# Reshaping a nanobody against a DUF192 protein

The starting design was a 119-residue nanobody modelled against a DUF192 domain-containing protein from Thermomicrobium roseum.

Target sequence: MMTVAVSPTLPYAIKYRKHGRIVCLGKICRNDDGELIFGVPYKGRPFRTPSLPLPVYLHLLAAGVRWWIIRFDDQRKAYRIELARVDRVATIGTDGELTVPLRMFEACPYPEWPYAVRSVLIR

Starting nanobody: QVQLVESGGGLVQAGGSLRLSCGASGTIFRIVYMGWYRQASGKQRELVASITSDGFTYYADSVKGRFTISRDNAKNTVYLQMNSLKPEDTAVYYCKAISFGPTRLRSYWGQGTQVTVSS

Structure prediction before any mutation:
């Protein structure tokens, strides 16, 4: 799918082609304070260091996302980082993904999780 | 290193137009994102409009339909066309760029340009 020239209607899911497969990386929605958040669920899987493909990070930044949130849905725990801080703390691997250690995130209230959202494929 | 310089600010009557420009100097780094932010007196800096190197654009709801961001990739220049200006658009407007380095991103900010919209 092509990148969108204008911001899609909220909420929506972010999909990305990774190693020949389309994967859902998370969803963009508004929290109770009206701020844009990007939520990534972790459900019973081994924890991985938080990462984003560069094109996805740039999309989130351009869309005005304030918080990147990692959610552990089975524990109803969440951790967040201001997206504006990511460029200062992230490292880039040779594959172009941005990696941010979970220790750079802070605990936060568990946000509502949207259902049945349209998807945007970021290339 | 990348140097950002804003221009095009000034005083304009409500309903008027301004065009802001932000030039990035010639560096060896790739610019993958450019955006306009604004900060009104006593308020936090907010994103107004942005554009990525692959052409994705964003506009804050308060400016949608009135402002247009565009980029001249050959000159590493970004523009903000501001139409139908309102007094609430009064702020210092800042340009931001993000460049792609070998192991990390780098962010750059301009000095800001004042936009004042009189009623």
């Amino acid at each position: 799918m092509m990148t969108v020239a204008v911001s899609p209607t909220l909420p929506y899911a972010i999909k990305y082609r990774k190693h020949g497969r389309i994967v859902c990386l998370g969803k963009i929605c508004r929290n109770d304070d009206g701020e844009l958040i990007f939520g990534v669920p972790y459900k019973g899987r081994p924890f991985r260091t938080p990462s984003l493909p560069l094109p996805v990070y740039l999309h989130l930044l351009a869309a005005g996302v304030r918080w990147w949130i990692i959610r552990f849905d089975d524990q109803r725990k969440a951790y967040r980082i201001e997206l504006a801080r990511v460029d200062r703390v992230a490292t880039i691997g040779t594959d172009g993904e941005l990696t941010v250690p979970l220790r750079m995130f802070e605990a936060c209230p568990y946000p509502e999780w949207p259902y049945a959202v349209r998807s945007v494929l970021i290339r | 290193q990348v140097q950002l310089v804003e221009s095009g600010g000034g005083l304009v009557q409500a309903g008027g137009s301004l065009r802001l420009s932000c030039g990035a100097s010639g560096t060896i780094f790739r610019i993958v994102y450019m955006g306009w932010y604004r900060q009104a007196s006593g308020k936090q800096r907010e994103l107004v409009a942005s554009i990525t190197s692959d052409g994705f654009t964003y506009y804050a709801d308060s400016v949608k339909g009135r402002f247009t961001i565009s980029r001249d990739n050959a000159k590493n220049t970004v523009y903000l066309q501001m139409n139908s200006l309102k007094p609430e658009d009064t702020a210092v407007y800042y340009c931001k760029a993000i460049s792609f380095g070998p192991t990390r991103l780098r962010s750059y900010w301009g000095q800001g340009t004042q936009v004042t919209v009189s009623s």

With both chains numbered sequentially rather than by an antibody scheme, the nanobody's V32 and Y33 in CDR1 and S50, F56 and Y58 in CDR2 lay along a largely hydrophobic target helix, at L58, H59, L61, A62 and A63. In CDR3, F100 and L105 together covered the target's L54, Y57, D87, I92 and L98. Hydrogen bonds ran from both CDR2 and CDR3, and framework residue D61 formed a salt bridge with the target's R30.

All structures and binding effects here were computed, and only experiments could confirm them. Each variant was built on, and compared with, the best design so far, called the baseline.

1. Changing S to Q at position 50, in CDR2, lowered predicted affinity. The serine had sat against the target's A62 and hydrogen-bonded to its backbone. The variant could not be placed reliably, but glutamine may be too long for such a close approach.

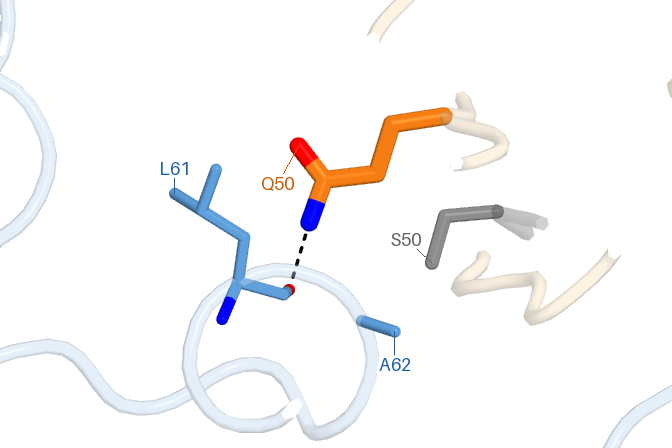
S to Q at position 50 near target L61 and A62, with the old side chain gray, the new one orange and target residues blue. In every panel, a dashed line is a polar contact in that particular model; the discussion ignores those that don't recur across predictions.

2. Two CDR3 mutations, T to Q at position 103 and S to V at position 107, gave lower predicted affinity. T103 had made a backbone hydrogen bond with the target's I92, and S107 had bonded to its D87. Valine lacks a hydroxyl to offer that acid, though with the pose uncertain, either mutation could be responsible.

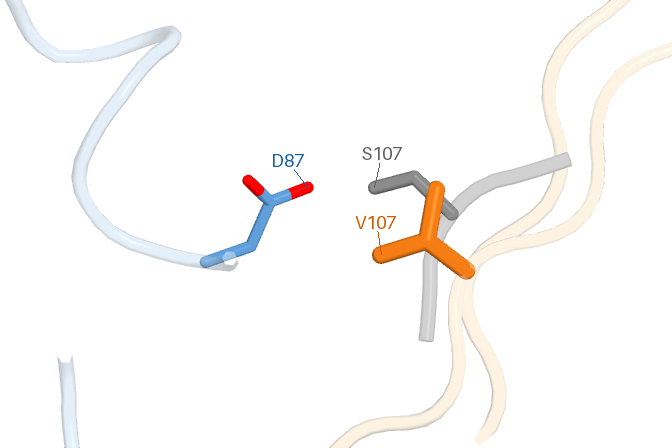
S to V at position 107, beside target D87.

3. With S to T at position 50 and F to L at position 56, both in CDR2, predicted affinity was about the same. The threonine only grazed the target's A62, and the leucine gave up the ring's contact with target H59. New packing between the nanobody's Y33 and target L58 may have compensated. The baseline stayed.

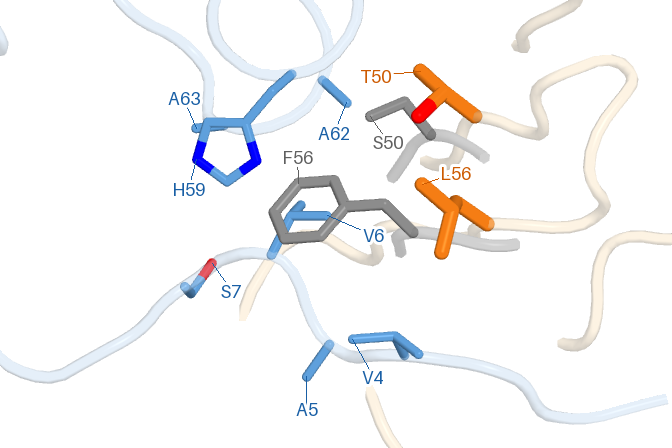
F to L at position 56 and S to T at position 50, with target V4 to S7, H59, A62 and A63.

4. Predicted affinity was higher with R to Y at position 106, in CDR3, and this variant became the baseline. Neither residue held a steady contact with the target, so the contacts do not explain the gain. An effect on the loop's shape or charge is possible.

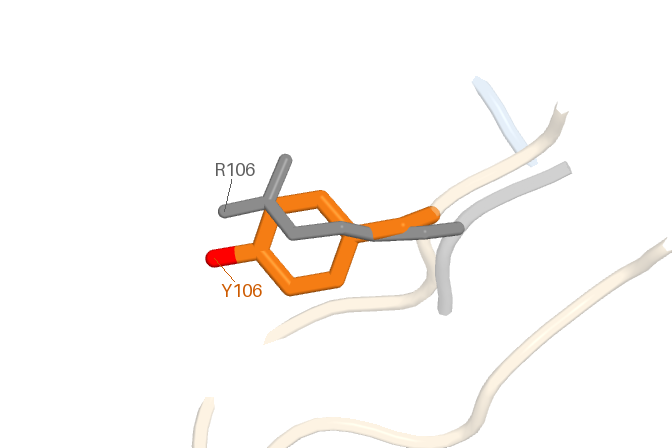
R to Y at position 106, with no target residue near enough to draw.

5. Mutating V to Y at position 32, in CDR1, lowered predicted affinity. Valine had packed against the target's L58, whereas tyrosine found no lasting partner. A compact aliphatic group probably fits this leucine better than a long ring does.

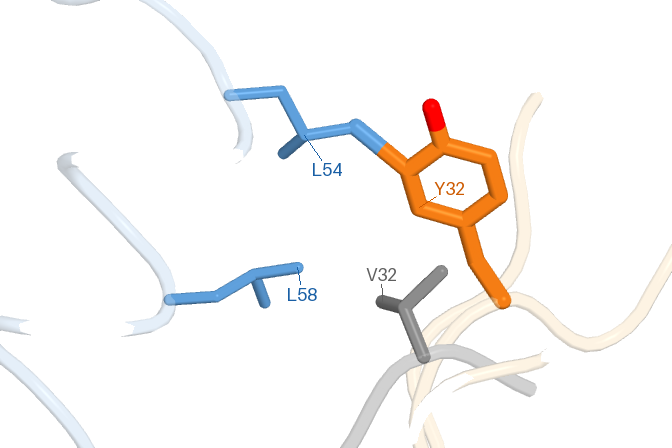
V to Y at position 32, near target L54 and L58.

6. This variant combined Y to I at position 33, F to L at position 56, Y to I at position 58 and R to K at position 104, and its predicted affinity was much lower. In the baseline, the three rings in CDR1 and CDR2 had rested on the target's L61, A5, and A62 and A63, respectively, while R104 in CDR3 only brushed the surface. No dependable pose emerged. Removing so much aromatic surface at once may have been costly, but no single mutation can be blamed.

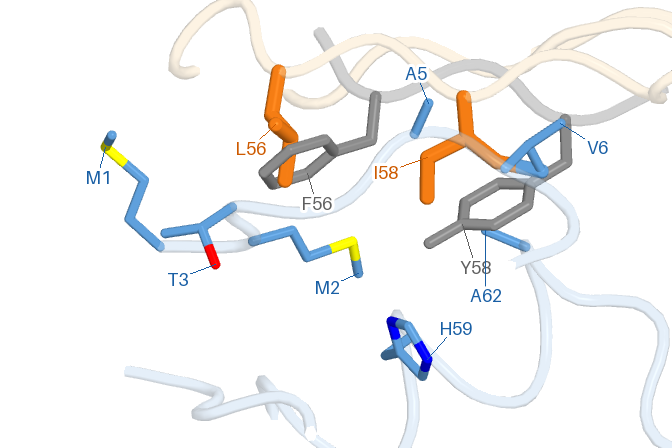
Y to I at position 58 and F to L at position 56, with target residues including A5, V6, H59 and A62.

7. Predicted affinity fell sharply with S to W at position 50 and T to W at position 52. These small CDR2 residues had met the target helix at the A62 backbone and at L58. The model could not settle on a placement, plausibly because two tryptophans need more room than the helix leaves.

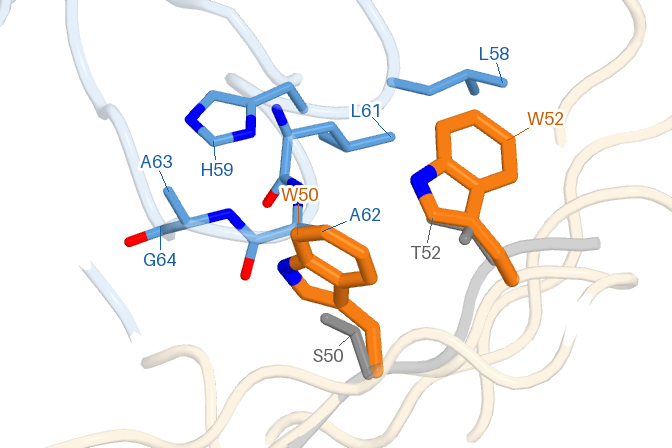
T to W at position 52 and S to W at position 50, laid onto the earlier design's pose beside target L58, H59 and L61 to G64.

8. Pairing Y to I at position 58 with R to W at position 104 made predicted affinity much lower. The tyrosine had covered the target's A62 and A63, and the arginine had lightly touched its D87, R88, A90 and I92. The variant's pose was unresolved. Isoleucine at 58 also appeared in variant 6, which casts suspicion on it, although it was never tested alone.

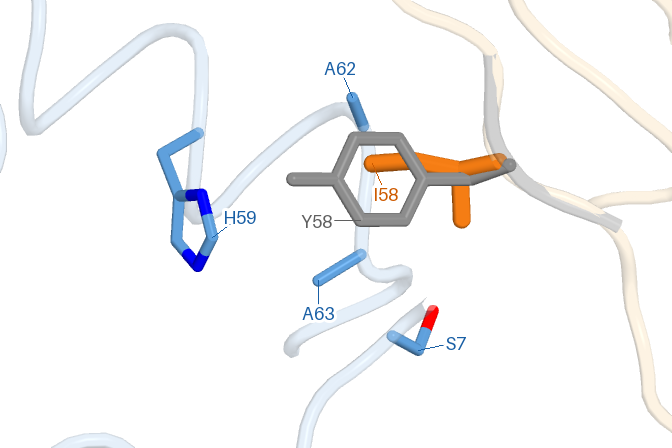
Y to I at position 58, laid onto the earlier design's pose near target S7, H59, A62 and A63.

9. D to L at position 54, in CDR2, together with L to W at position 105, in CDR3, gave far lower predicted affinity. The aspartate had no steady target contact, but the leucine had nestled against the target's Y57, D87 and L98. Tryptophan may overfill that site, though the unreliable pose and the second mutation leave this open.

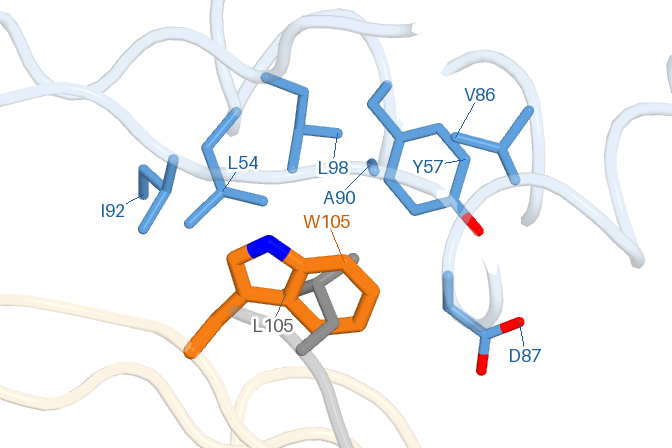
L to W at position 105, among target L54, Y57, D87, I92 and L98.

10. T to L at position 52 and T to R at position 57, both in CDR2, raised predicted affinity and were carried forward. The leucine kept the contact with target L58 and also reached A62, while the arginine, like the threonine before it, merely skimmed target V4 and A5. Extra hydrophobic packing is a plausible reason, but the two mutations were not separated.

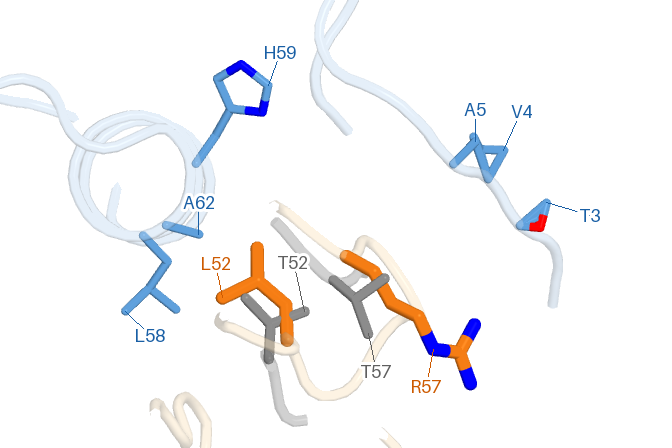
T to R at position 57 and T to L at position 52, with target T3 to A5, L58, H59 and A62.

11. Predicted affinity hardly moved with G to N at position 55, and the baseline was kept. This CDR2 glycine had only a glancing contact with the target's V4, and asparagine had no steady one, so little seemed to be at stake.

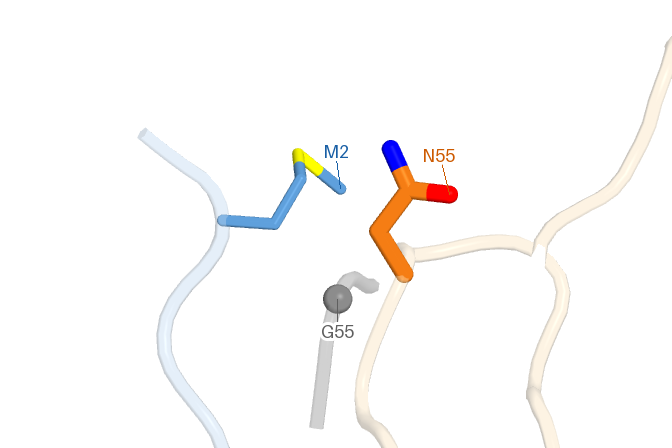
G to N at position 55, near target M2.

12. Changing L to Y at position 52 sent predicted affinity much lower. Leucine had fitted against the target's L58 and A62, while the tyrosine variant had no trustworthy pose. Along with the tryptophan in variant 7, this suggests that the site accepts small or medium side chains but not large rings.

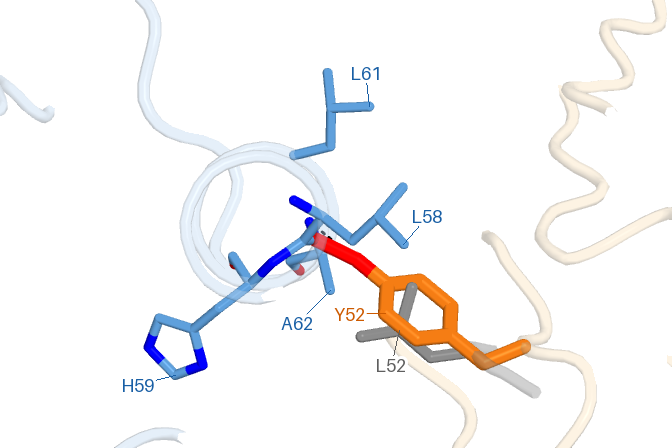
L to Y at position 52, facing target L58, H59, L61 and A62.

13. With F to L at position 100, in CDR3, predicted affinity was higher, giving a new baseline. Phenylalanine had packed on the target's L54 and I92, and leucine kept only L54. Losing a contact does not account for a gain, although the smaller, more flexible side chain may have let the loop sit more comfortably.

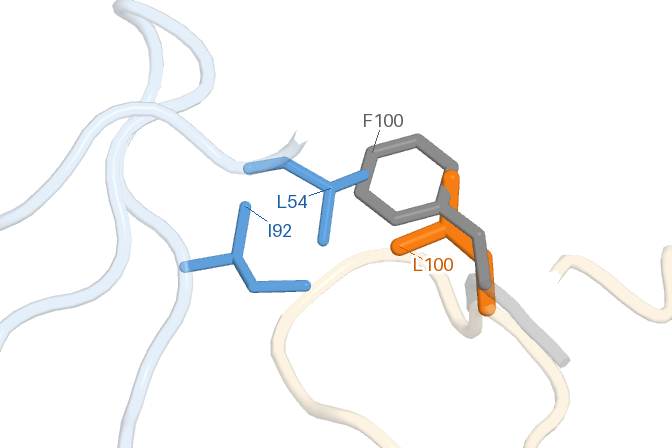
F to L at position 100, with target L54 and I92.

14. S to E at position 99 left predicted affinity essentially unchanged and was not kept. Neither side chain engaged the target steadily from this CDR3 position, so the added charge apparently had little to act on.

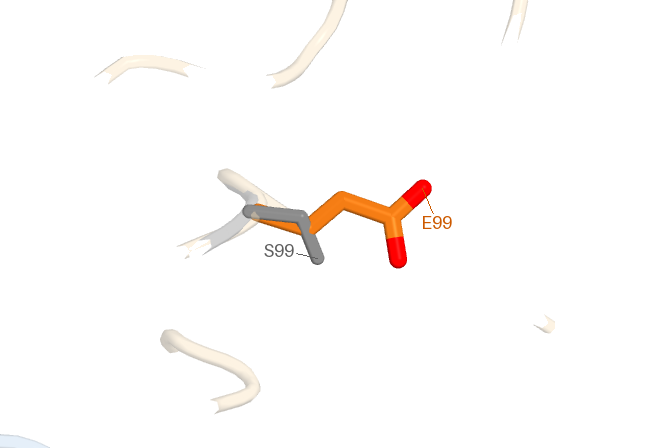
S to E at position 99, with no target residue within drawing range.

15. Four mutations came together: I to E at position 28, R to P at position 30, L to T at position 52 and Y to G at position 58. Predicted affinity was higher, and all four entered the baseline. The two CDR1 positions had no steady target contact before or after, and the restored T52 kept target L58 but let go of A62. Glycine gave up the tyrosine's hydrogen bond to target H59 and most of its packing on the helix, yet the nanobody's F56 gained contacts with target S7 and A63. Removing one ring may have let its neighbour settle in, though the credit belongs to the set.

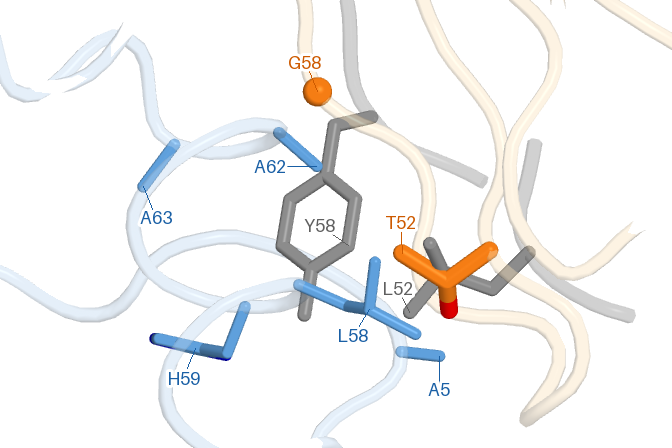
Y to G at position 58 and L to T at position 52, with target A5, L58, H59, A62 and A63.

16. Predicted affinity was much lower after G to T at position 58. Where glycine had scarcely met the target's A62, threonine packed against it and bonded to its backbone, and the nanobody's S107 gained packing on target D87. However, T52 lost target L58, and F56 lost target S7 and A63. The branched side chain seems to have made its own contacts at its neighbours' expense.

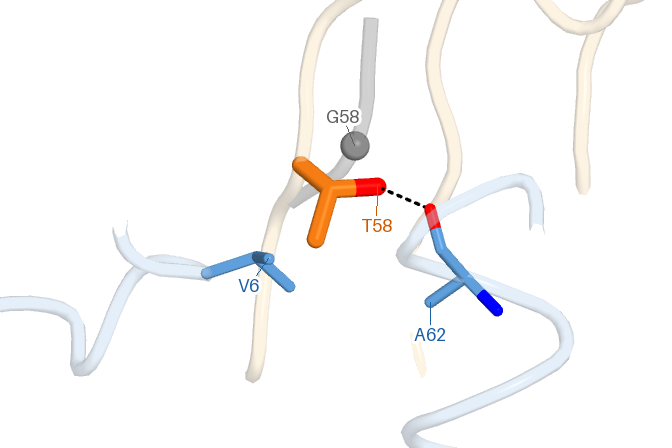
G to T at position 58, beside target V6 and A62.

17. F to W at position 56, R to P at position 57, Y to W at position 59 and S to N at position 107 together left predicted affinity far lower. In CDR2, F56 had bridged the target's V4 to S7 loop and its helix. Tryptophan there kept H59 but otherwise shifted to target V120 and I122. Proline, which has no backbone NH, touched target A5 without R57's hydrogen bond, and S50 lost its packing on target A62. The nanobody's position 59 stayed peripheral, while N107 in CDR3 gained a hydrogen bond to target D87. The disruption in CDR2 probably outweighed that gain.

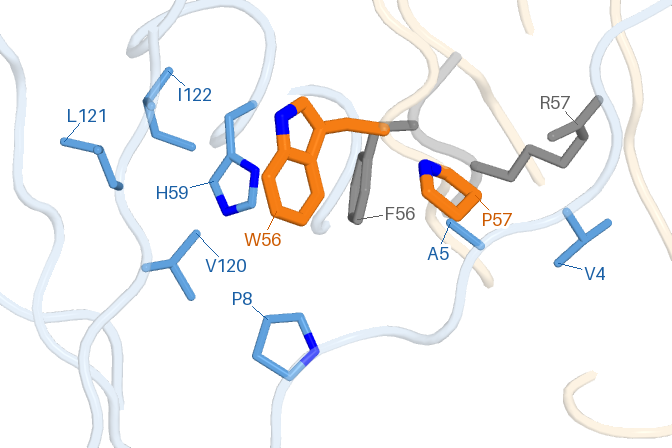
F to W at position 56 and R to P at position 57, with target residues including V4, A5, H59, V120 and I122.

The best design overall was variant 15, with a confidently modelled interface and much higher predicted affinity than the start. It carried E28, P30, R57, G58, L100 and Y106.

Final nanobody: QVQLVESGGGLVQAGGSLRLSCGASGTEFPIVYMGWYRQASGKQRELVASITSDGFRGYADSVKGRFTISRDNAKNTVYLQMNSLKPEDTAVYYCKAISLGPTRLYSYWGQGTQVTVSS

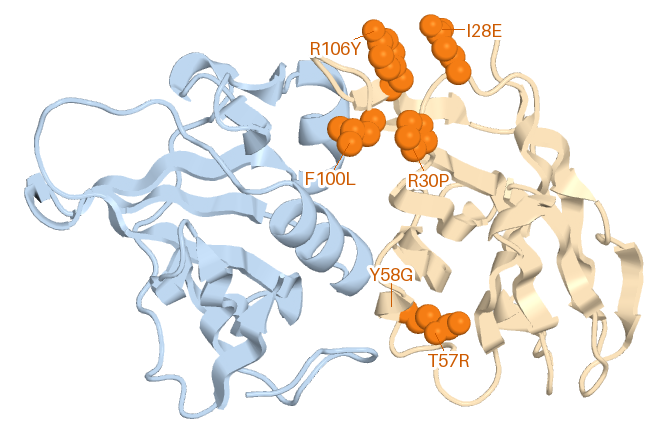
The final complex, with the target pale blue, the nanobody pale orange and side chains that differ from the start as orange spheres.

For this target, the predictions favor close, modestly sized contacts along the helix from L54 to A63. On the nanobody, that means valine at 32 and threonine or leucine at 52 against target L58, a small residue at 50 against A62, and the Y33 ring over L61 and A62. In the final arrangement, they favor phenylalanine at 56 spanning the helix and the target's V4 to S7 loop, with glycine at 58 leaving it room.

In CDR3, the favored design has leucine at 100 against target L54 and leucine at 105 among target L54, Y57, D87 and L98. Its polar anchors are backbone hydrogen bonds from R57 to target A5 and from T103 to target I92, plus salt bridges from D61 to target R30 and from K96 to target D87. Tyrosine is preferred to arginine at 106, for reasons the contacts do not reveal.

The predictions argue against large rings at 32 and 52, glutamine at 50 and threonine at 58. More tentatively, since these came only in combinations, they also disfavor tryptophan at 50, 56 or 105, proline at 57 and isoleucine at 58.